# Substitutions in an antibody Fv against the PARP1 WGR domain

The surface in question on the WGR domain of chicken poly [ADP-ribose] polymerase 1 spans strands bearing basic and hydrophobic side chains, a short loop, and a helix rich in acids.

Target: SAHVFEKGGKIFSATLGLVDIVKGTNSYYKLQLLEDDRESRYWVFRSWGRVGTVIGSNKLEQMPSKEDAVEHFLNLYEEKTGNSWHSKNFTKYPKKF

Starting Fv: VH: EVQLVQSGAEVKKPGESLKISCKGSGYKSTYRSFGWVRQMPGKGLEWMGMIYLSSLKTYYSEKFKVQVTISADKSISTAYLQWSSLKASDTAMYYCARNSPTDAYIYEYWGQGTLVTVSS VL: DIVMTQTPLSLSVTPGQPASISCRSSQSLLESYQDIYFHWYLQKPGQSPQLLIYEVSNRASGVPDRFSGSGSGTDFTLKISRVEAEDVGVYYCMQSRFHYHTFGQGTKVEIK

This is the structural model for those sequences.
């Protein structure tokens, strides 16, 4: 009953990976902004874990407005990757997705 | 590092207005909301309300809903708590708190408190 | 408003002994799509409150592993496996469901 939010040709969904060769781990982080199909309700969905294992969790956070949902998504993306969501070029930073 | 610095202690008389502030600094890339918490002398913590800095939407405890106004100026990352007419029963310590980097509902950062004394 | 009820309201503990604090909410804190929005805070004498446990069982940064949280639905427990002098203060449970928050009355923990 909800869909991934789209605005200005951008789909607010990211699936990120982090490989640590020294530790031999392969982590994922999925981030989505969701919009209710009918009403003005918004959520930020997070799913994370290690690829190929049962290690992980998810979180579905209801947001008070579209504006707050967008800002939360942008902030989480930047925290996890070190990059702005709006950046045209992606830079890989140490210990970031 | 994230810091919350509140305005200084206030001594007021009943009927006077008051606006106290809480300025946040440090971690600008996280989702931001500010909450206000009252602690009357010798008493426990009472959640008063909160404001989401991006939308300026406010949520109030039923107890405080008509007694105070919560506002913010997001350009300076500052939240405010405001009374139009103070009562002696408003004498208390007032804390502001801010969300954790990942969740809007978890108060990880706290201000030092603002003591408000209302007496005739 | 959701009412949060703590027991006991005061607890006097011999150093090194365990302590347990209970908190009950007037409504379930479980959401269909979300974690349980239940937290513990500690206010040491003369200090601002500090986050201790978030979302039932997760220790905040810097919180020793002698603190643990558990519970579900309406019933939640904070345990301290071995109480130390630095653990003195008032412990508050708090719910944060749907943008509205409520603290319990507080449990004052003292050393005998």

All structures here are modelled, and their binding effects are predicted rather than measured. Numbering is sequential along each chain, not by an antibody scheme. Each variant is built on and compared with the best design so far, initially the starting Fv, which the model cannot place reliably on the target.

## 1. Heavy-chain S54->P + A104->P

Neither S54 in CDR-H2 nor A104 in CDR-H3 has assignable contacts at the start. For this pair, the model expects that binding probably falls. Placement stays uncertain, so contacts offer no explanation, and the starting design stands.

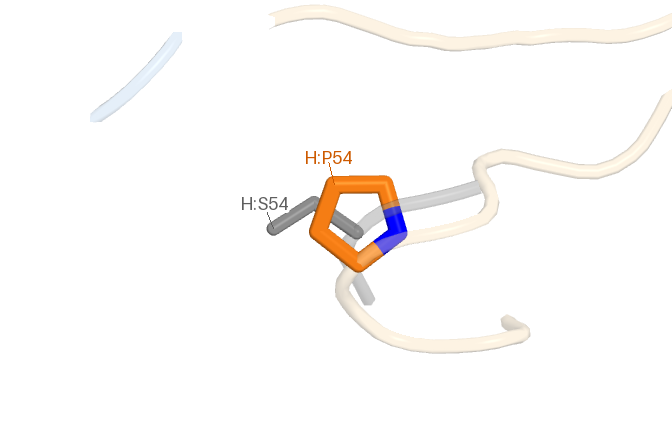
Heavy-chain S54->P, old binder overlaid on the new pose, with the old side chain gray and the new orange; no target residue (blue in close-ups) is near enough to draw. Here and below, any dashes link polar atoms that lie close in one sampled model; the discussion ignores those that don't recur across predictions.

## 2. Light-chain Y33->F + D35->N

These CDR-L1 residues also begin without defined partners. Predicted binding seems stronger than for the start, and both substitutions are carried forward.

The Fv now settles into place. F33 lies against target F45, N58 and L60, while N35 hydrogen-bonds to the target N58 backbone and touches K59. Dropping a hydroxyl may suit the largely hydrophobic patch, and a neutral amide may suit the strand backbone, but this variant cannot separate the two.

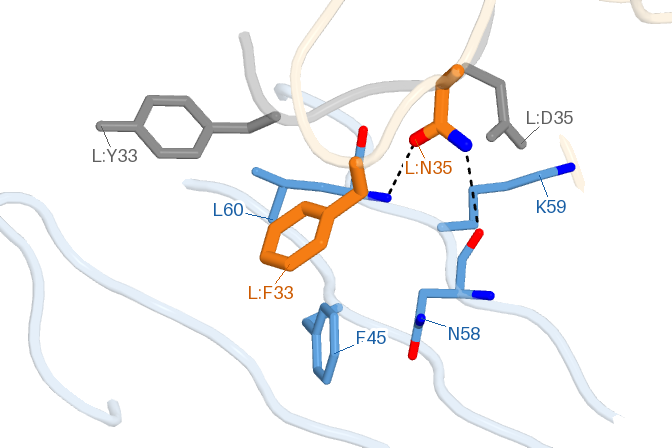
Light-chain Y33->F + D35->N by target F45, N58, K59 and L60, old binder overlaid on the new pose.

## 3. Heavy-chain Y31->L

Y31 in CDR-H1 rests on target helix residues E71 and H72. The computed verdict is neutral, and tyrosine stays. Leucine keeps both contacts and adds target D68 and N75, suggesting the ring is dispensable.

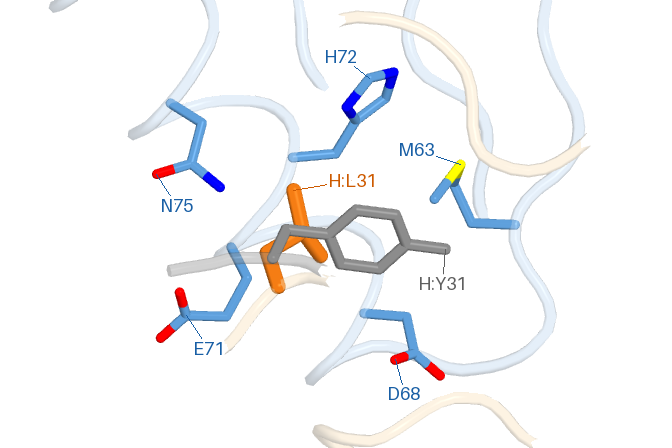
Heavy-chain Y31->L by target D68, E71, H72 and N75.

## 4. Light-chain N35->E

N35 bonds to the target N58 backbone and touches K59. With glutamate introduced, the modelled complex is weaker, so N35 stays. The Fv no longer has a dependable placement. Both acids tried here coincide with uncertain docking, so negative charge may be unwelcome despite the nearby lysine.

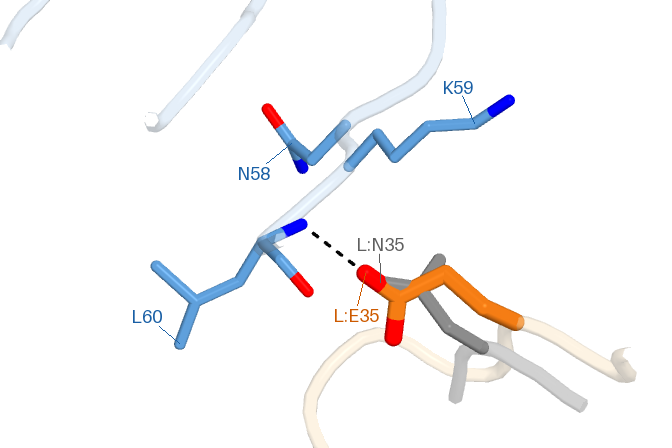
Light-chain N35->E by target N58, K59 and L60.

## 5. Heavy-chain T102->R

T102 in CDR-H3 touches target L76 and hydrogen-bonds through its backbone to target R46. Once arginine is in, the predicted grip is about as tight, and threonine stays. The backbone bond persists, and a new salt bridge to target E79 is perhaps offset by repulsion from target K80.

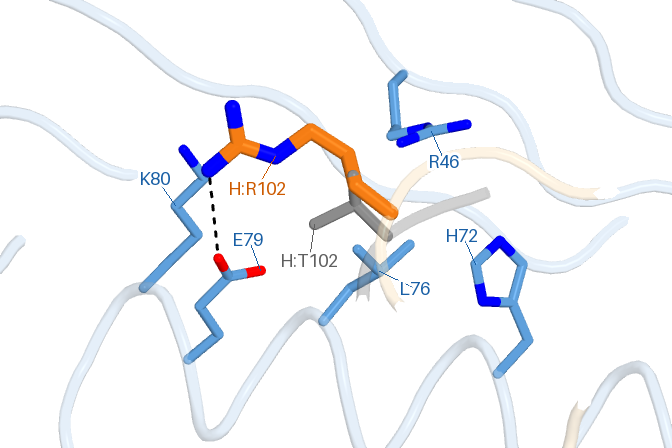
Heavy-chain T102->R by target R46, L76, E79 and K80.

## 6. Heavy-chain K28->T + light-chain H99->L

K28 in CDR-H1 has no steady partner, while H99 in CDR-L3 lies against target P64. The model expects binding to fall, and the pair is dropped.

T28 is likewise unengaged, L99 only grazes target Q62, and heavy-chain K57 loses its hydrogen bond and packing with target P64. A looser hold on that loop is a plausible cause, though neither substitution is tested alone.

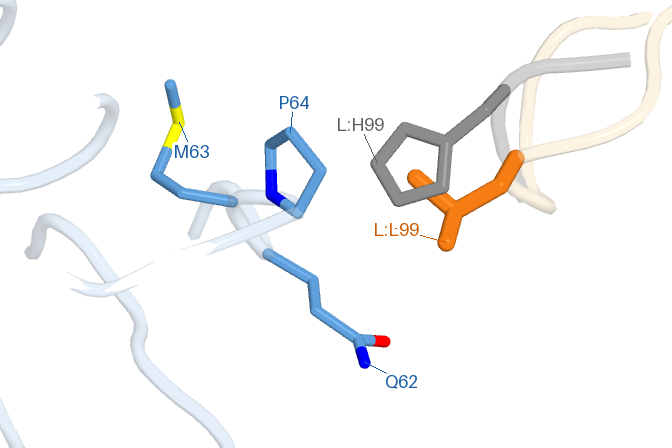
Light-chain H99->L by target Q62, M63 and P64.

## 7. Heavy-chain Y52->M + light-chain F33->M

Y52 in CDR-H2 covers target P64 and D68, and F33 covers target F45, N58 and L60. Predicted binding seems level with the best design so far, and neither substitution is kept.

M52 retains both contacts, but M33 has no lasting ones. New links from heavy-chain S54 to target D68 and heavy-chain K57 to target E67 may compensate.

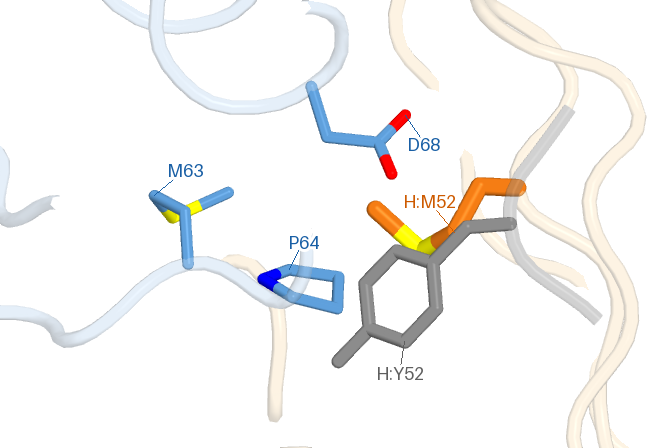
Heavy-chain Y52->M by target M63, P64 and D68.

## 8. Heavy-chain D103->Q

D103 in CDR-H3 forms salt bridges with target R46 and K59, close to the like-charged target E61. The predicted verdict is neutral, and glutamine is not adopted. It hydrogen-bonds to K59, and relief from repulsion may balance the lost bridges.

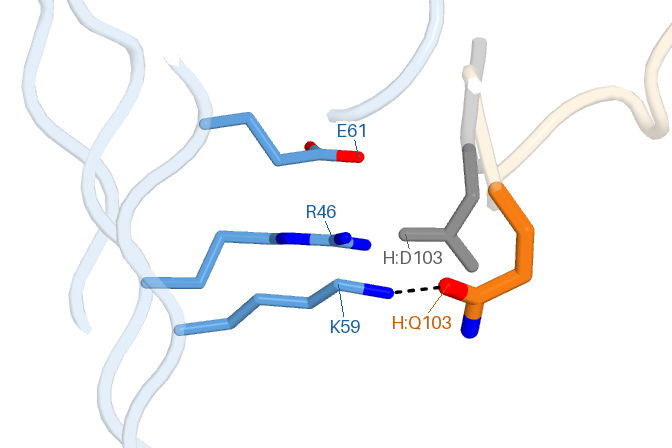
Heavy-chain D103->Q by target R46, K59 and E61.

## 9. Heavy-chain S55->N

S55 in CDR-H2 hydrogen-bonds to target D68. When asparagine is introduced, the computed complex is far weaker, so serine stays. The model can no longer place the Fv with confidence. Possibly a small hydroxyl fits against the helix where a longer amide cannot.

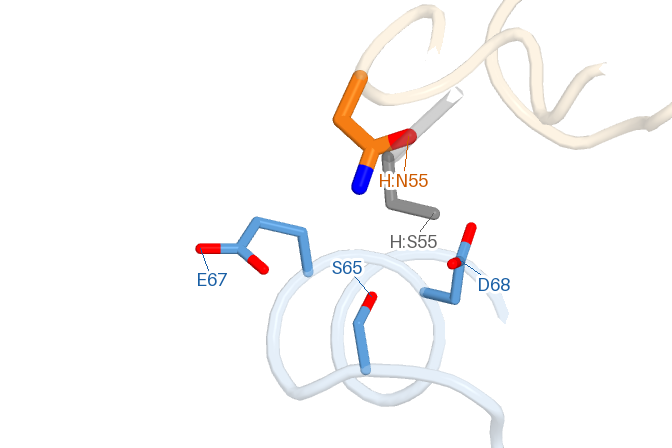
Heavy-chain S55->N by target S65, E67 and D68.

## 10. Heavy-chain K28->N

K28 makes no lasting target contact. With asparagine, the Fv is expected to grip about as tightly, and lysine stays. N28 also finds no partner, which likely explains the indifference.

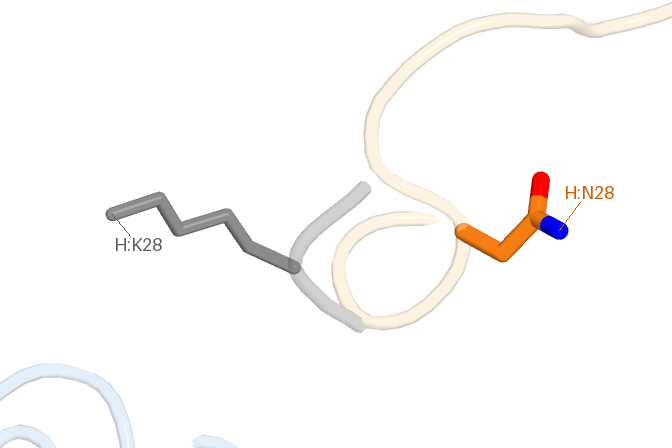
Heavy-chain K28->N, old binder overlaid on the new pose, with no target residue near enough to draw.

## 11. Heavy-chain T102->H

T102 meets target R46 and L76. For histidine, the model expects binding to hold, and threonine stays. H102 bonds through its backbone to target R46 and H72 and also hydrogen-bonds to target E79. Losing the L76 contact may cancel these gains.

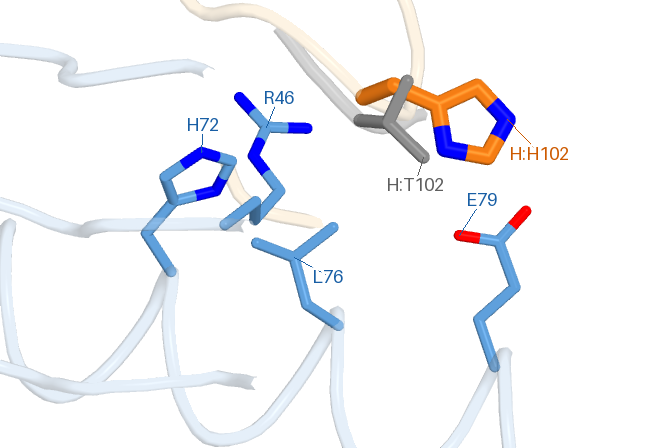
Heavy-chain T102->H by target R46, H72, L76 and E79.

## 12. Heavy-chain T102->Y

The same threonine, beside target R46 and L76, becomes tyrosine. Computed binding seems unchanged, and the substitution is set aside. Y102 keeps both contacts and adds hydrogen bonds to target H72 and E79. All four residues tried share the backbone bond to R46, which may matter more than the side chain.

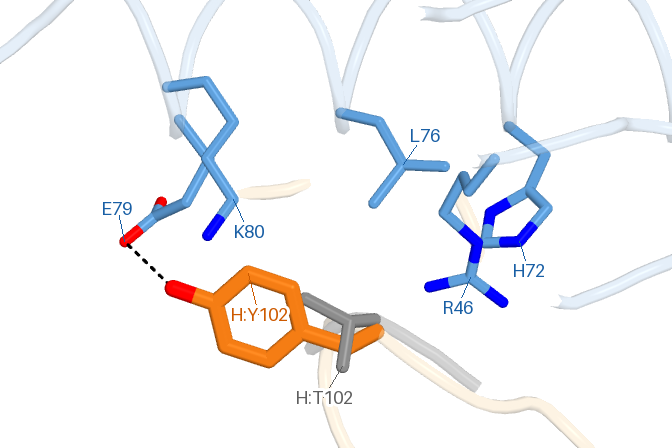
Heavy-chain T102->Y by target R46, H72, L76 and E79.

## 13. Heavy-chain D103->E

D103 bridges target R46 and K59, near target E61. The predicted verdict is slightly favorable, and E103 is carried forward. Its partners are identical, so the contacts do not explain the gain, though an extra methylene might ease the bridges' geometry.

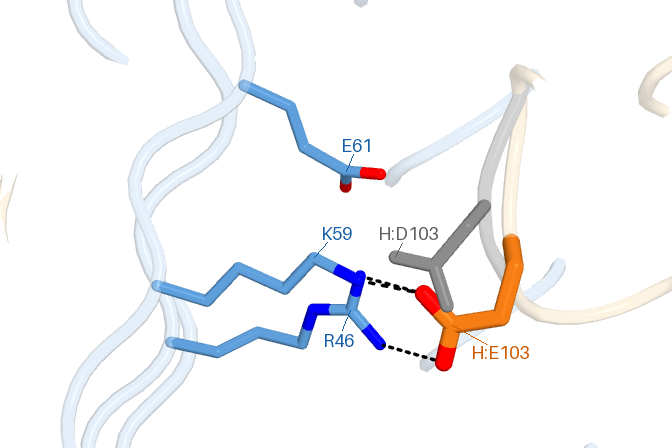
Heavy-chain D103->E by target R46, K59 and E61.

## 14. Heavy-chain Y31->S + light-chain N35->S

Y31 now rests on target M63, E71 and H72, while N35 engages target N58 and K59. With both serines introduced, modelled binding is about the same, and neither is kept.

S31 just brushes target N75, and S35 skims target N58 through L60. New helix contacts from heavy-chain K28 and T30 may cover the losses.

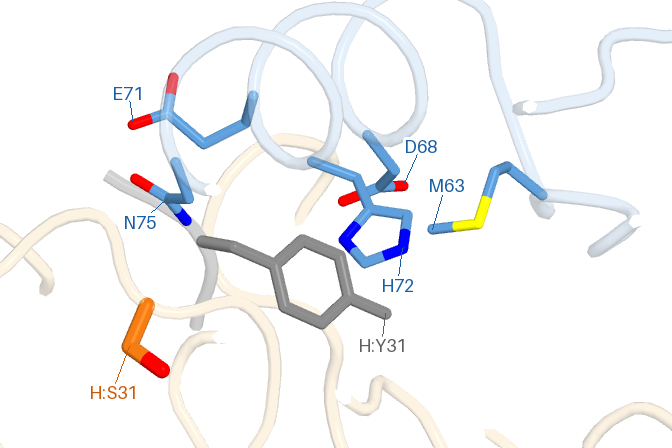
Heavy-chain Y31->S by target M63, E71, H72 and N75.

## 15. Light-chain E31->Y

E31 in CDR-L1 has no steady partner. Once it becomes tyrosine, the predicted grip is much the same, and glutamate stays. Y31 hydrogen-bonds to target W43 and Q62, perhaps gaining little over bonds to water.

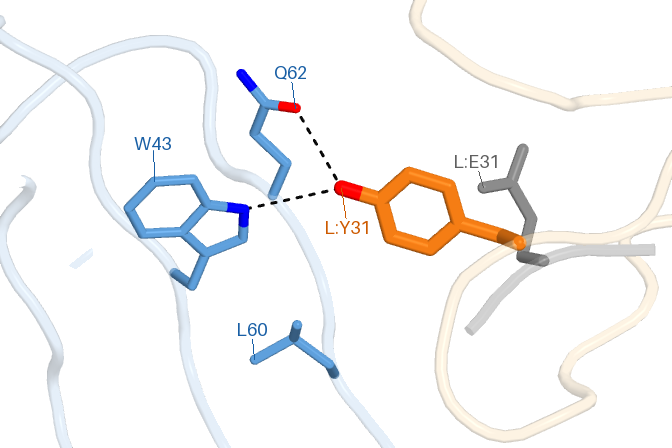
Light-chain E31->Y by target W43, L60 and Q62.

## 16. Heavy-chain Y52->W

Y52 lies against target P64 and D68. For tryptophan, the model expects binding to rise, and W52 is carried forward.

The larger ring keeps both contacts and reaches target M63. Heavy-chain A104 gains a backbone hydrogen bond to target E61 and also touches M63, while light-chain F98 meets target Q62. Broader coverage around the loop probably outweighs the loss of some CDR-H1 contacts.

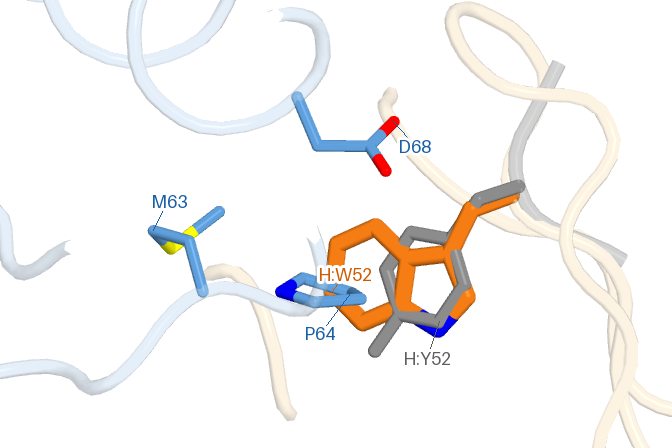
Heavy-chain Y52->W by target M63, P64 and D68.

## 17. Heavy-chain S54->P

S54 sits against target E67 and D68. Predicted binding seems level with the best design so far, and serine stays. Proline keeps those contacts and adds target E71, so the loop appears to accommodate its rigid ring in this background.

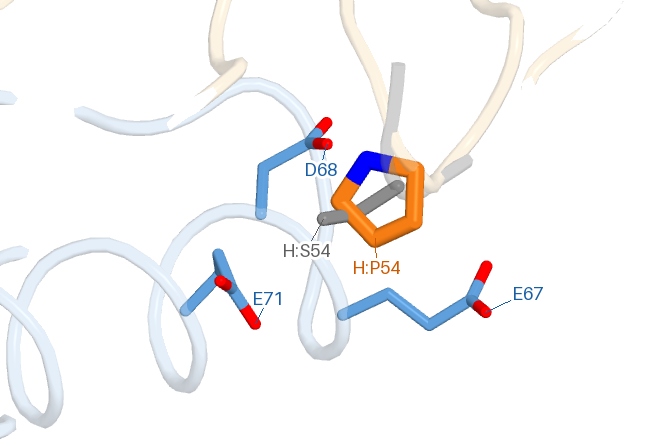
Heavy-chain S54->P by target E67, D68 and E71.

## 18. Heavy-chain E103->D + light-chain F98->K

E103 pairs with target R46 and K59, and F98 in CDR-L3 touches target Q62. The computed verdict is neutral, and neither substitution is kept. D103 preserves both bridges, while K98 has no steady partner. This fits small roles for the acid's length and the ring, though their effects are not separated.

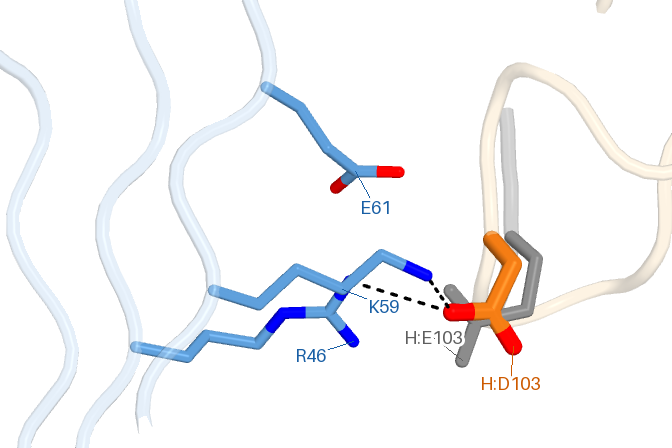
Heavy-chain E103->D by target R46, K59 and E61.

## 19. Light-chain E31->Y

E31 still lacks a partner with heavy-chain W52 present. When tyrosine is introduced, the predicted complex is about as tight, and glutamate stays. This time Y31 hydrogen-bonds to target W43 and leans on target L60, again suggesting that contacts at this edge add little.

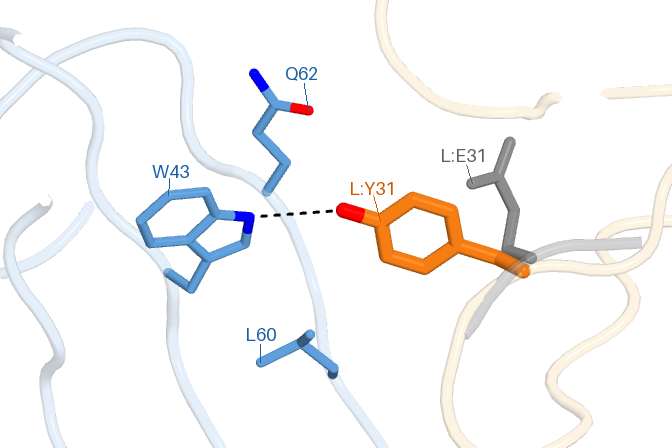
Light-chain E31->Y by target W43, L60 and Q62.

## The resulting design

Variant 16 is the overall best, carrying heavy-chain Y52->W + D103->E and light-chain Y33->F + D35->N. It is predicted to bind far better than the start, with moderate confidence in the modelled interface.

Final Fv: VH: EVQLVQSGAEVKKPGESLKISCKGSGYKSTYRSFGWVRQMPGKGLEWMGMIWLSSLKTYYSEKFKVQVTISADKSISTAYLQWSSLKASDTAMYYCARNSPTEAYIYEYWGQGTLVTVSS VL: DIVMTQTPLSLSVTPGQPASISCRSSQSLLESFQNIYFHWYLQKPGQSPQLLIYEVSNRASGVPDRFSGSGSGTDFTLKISRVEAEDVGVYYCMQSRFHYHTFGQGTKVEIK

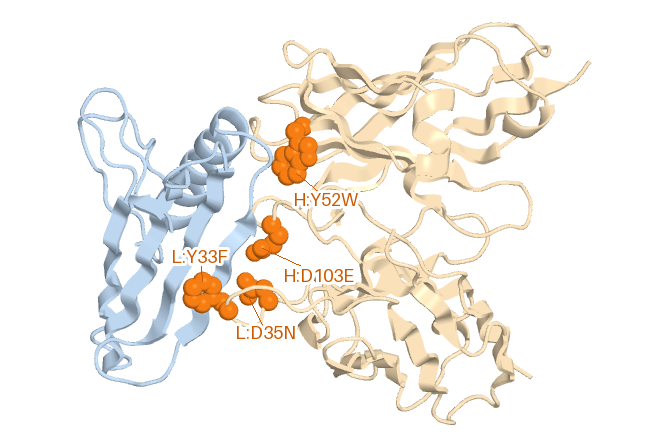
The whole final complex, target pale blue and binder pale orange, with side chains that differ from the start as orange spheres.

## What this target wants

Along the target strands, the predictions favor light-chain F33 on the patch around target F45 and L60, together with a neutral polar residue at light-chain 35. Target R46 and K59 pair with an acid at heavy-chain 103, where glutamate has a slight edge and glutamine is tolerated. Light-chain Y37 and E55, never varied, add a hydrogen bond to the target L60 backbone and a salt bridge to target K59.

At the target loop and helix, the predictions favor a large aromatic at heavy-chain 52 over target M63 and P64, and a small hydroxyl at heavy-chain 55 for target D68.

They argue against asparagine at heavy-chain 55, an acid at light-chain 35, and heavy-chain K28->T combined with light-chain H99->L. Extra contacts from heavy-chain 31, heavy-chain 102 or light-chain 31 bring no predicted gain.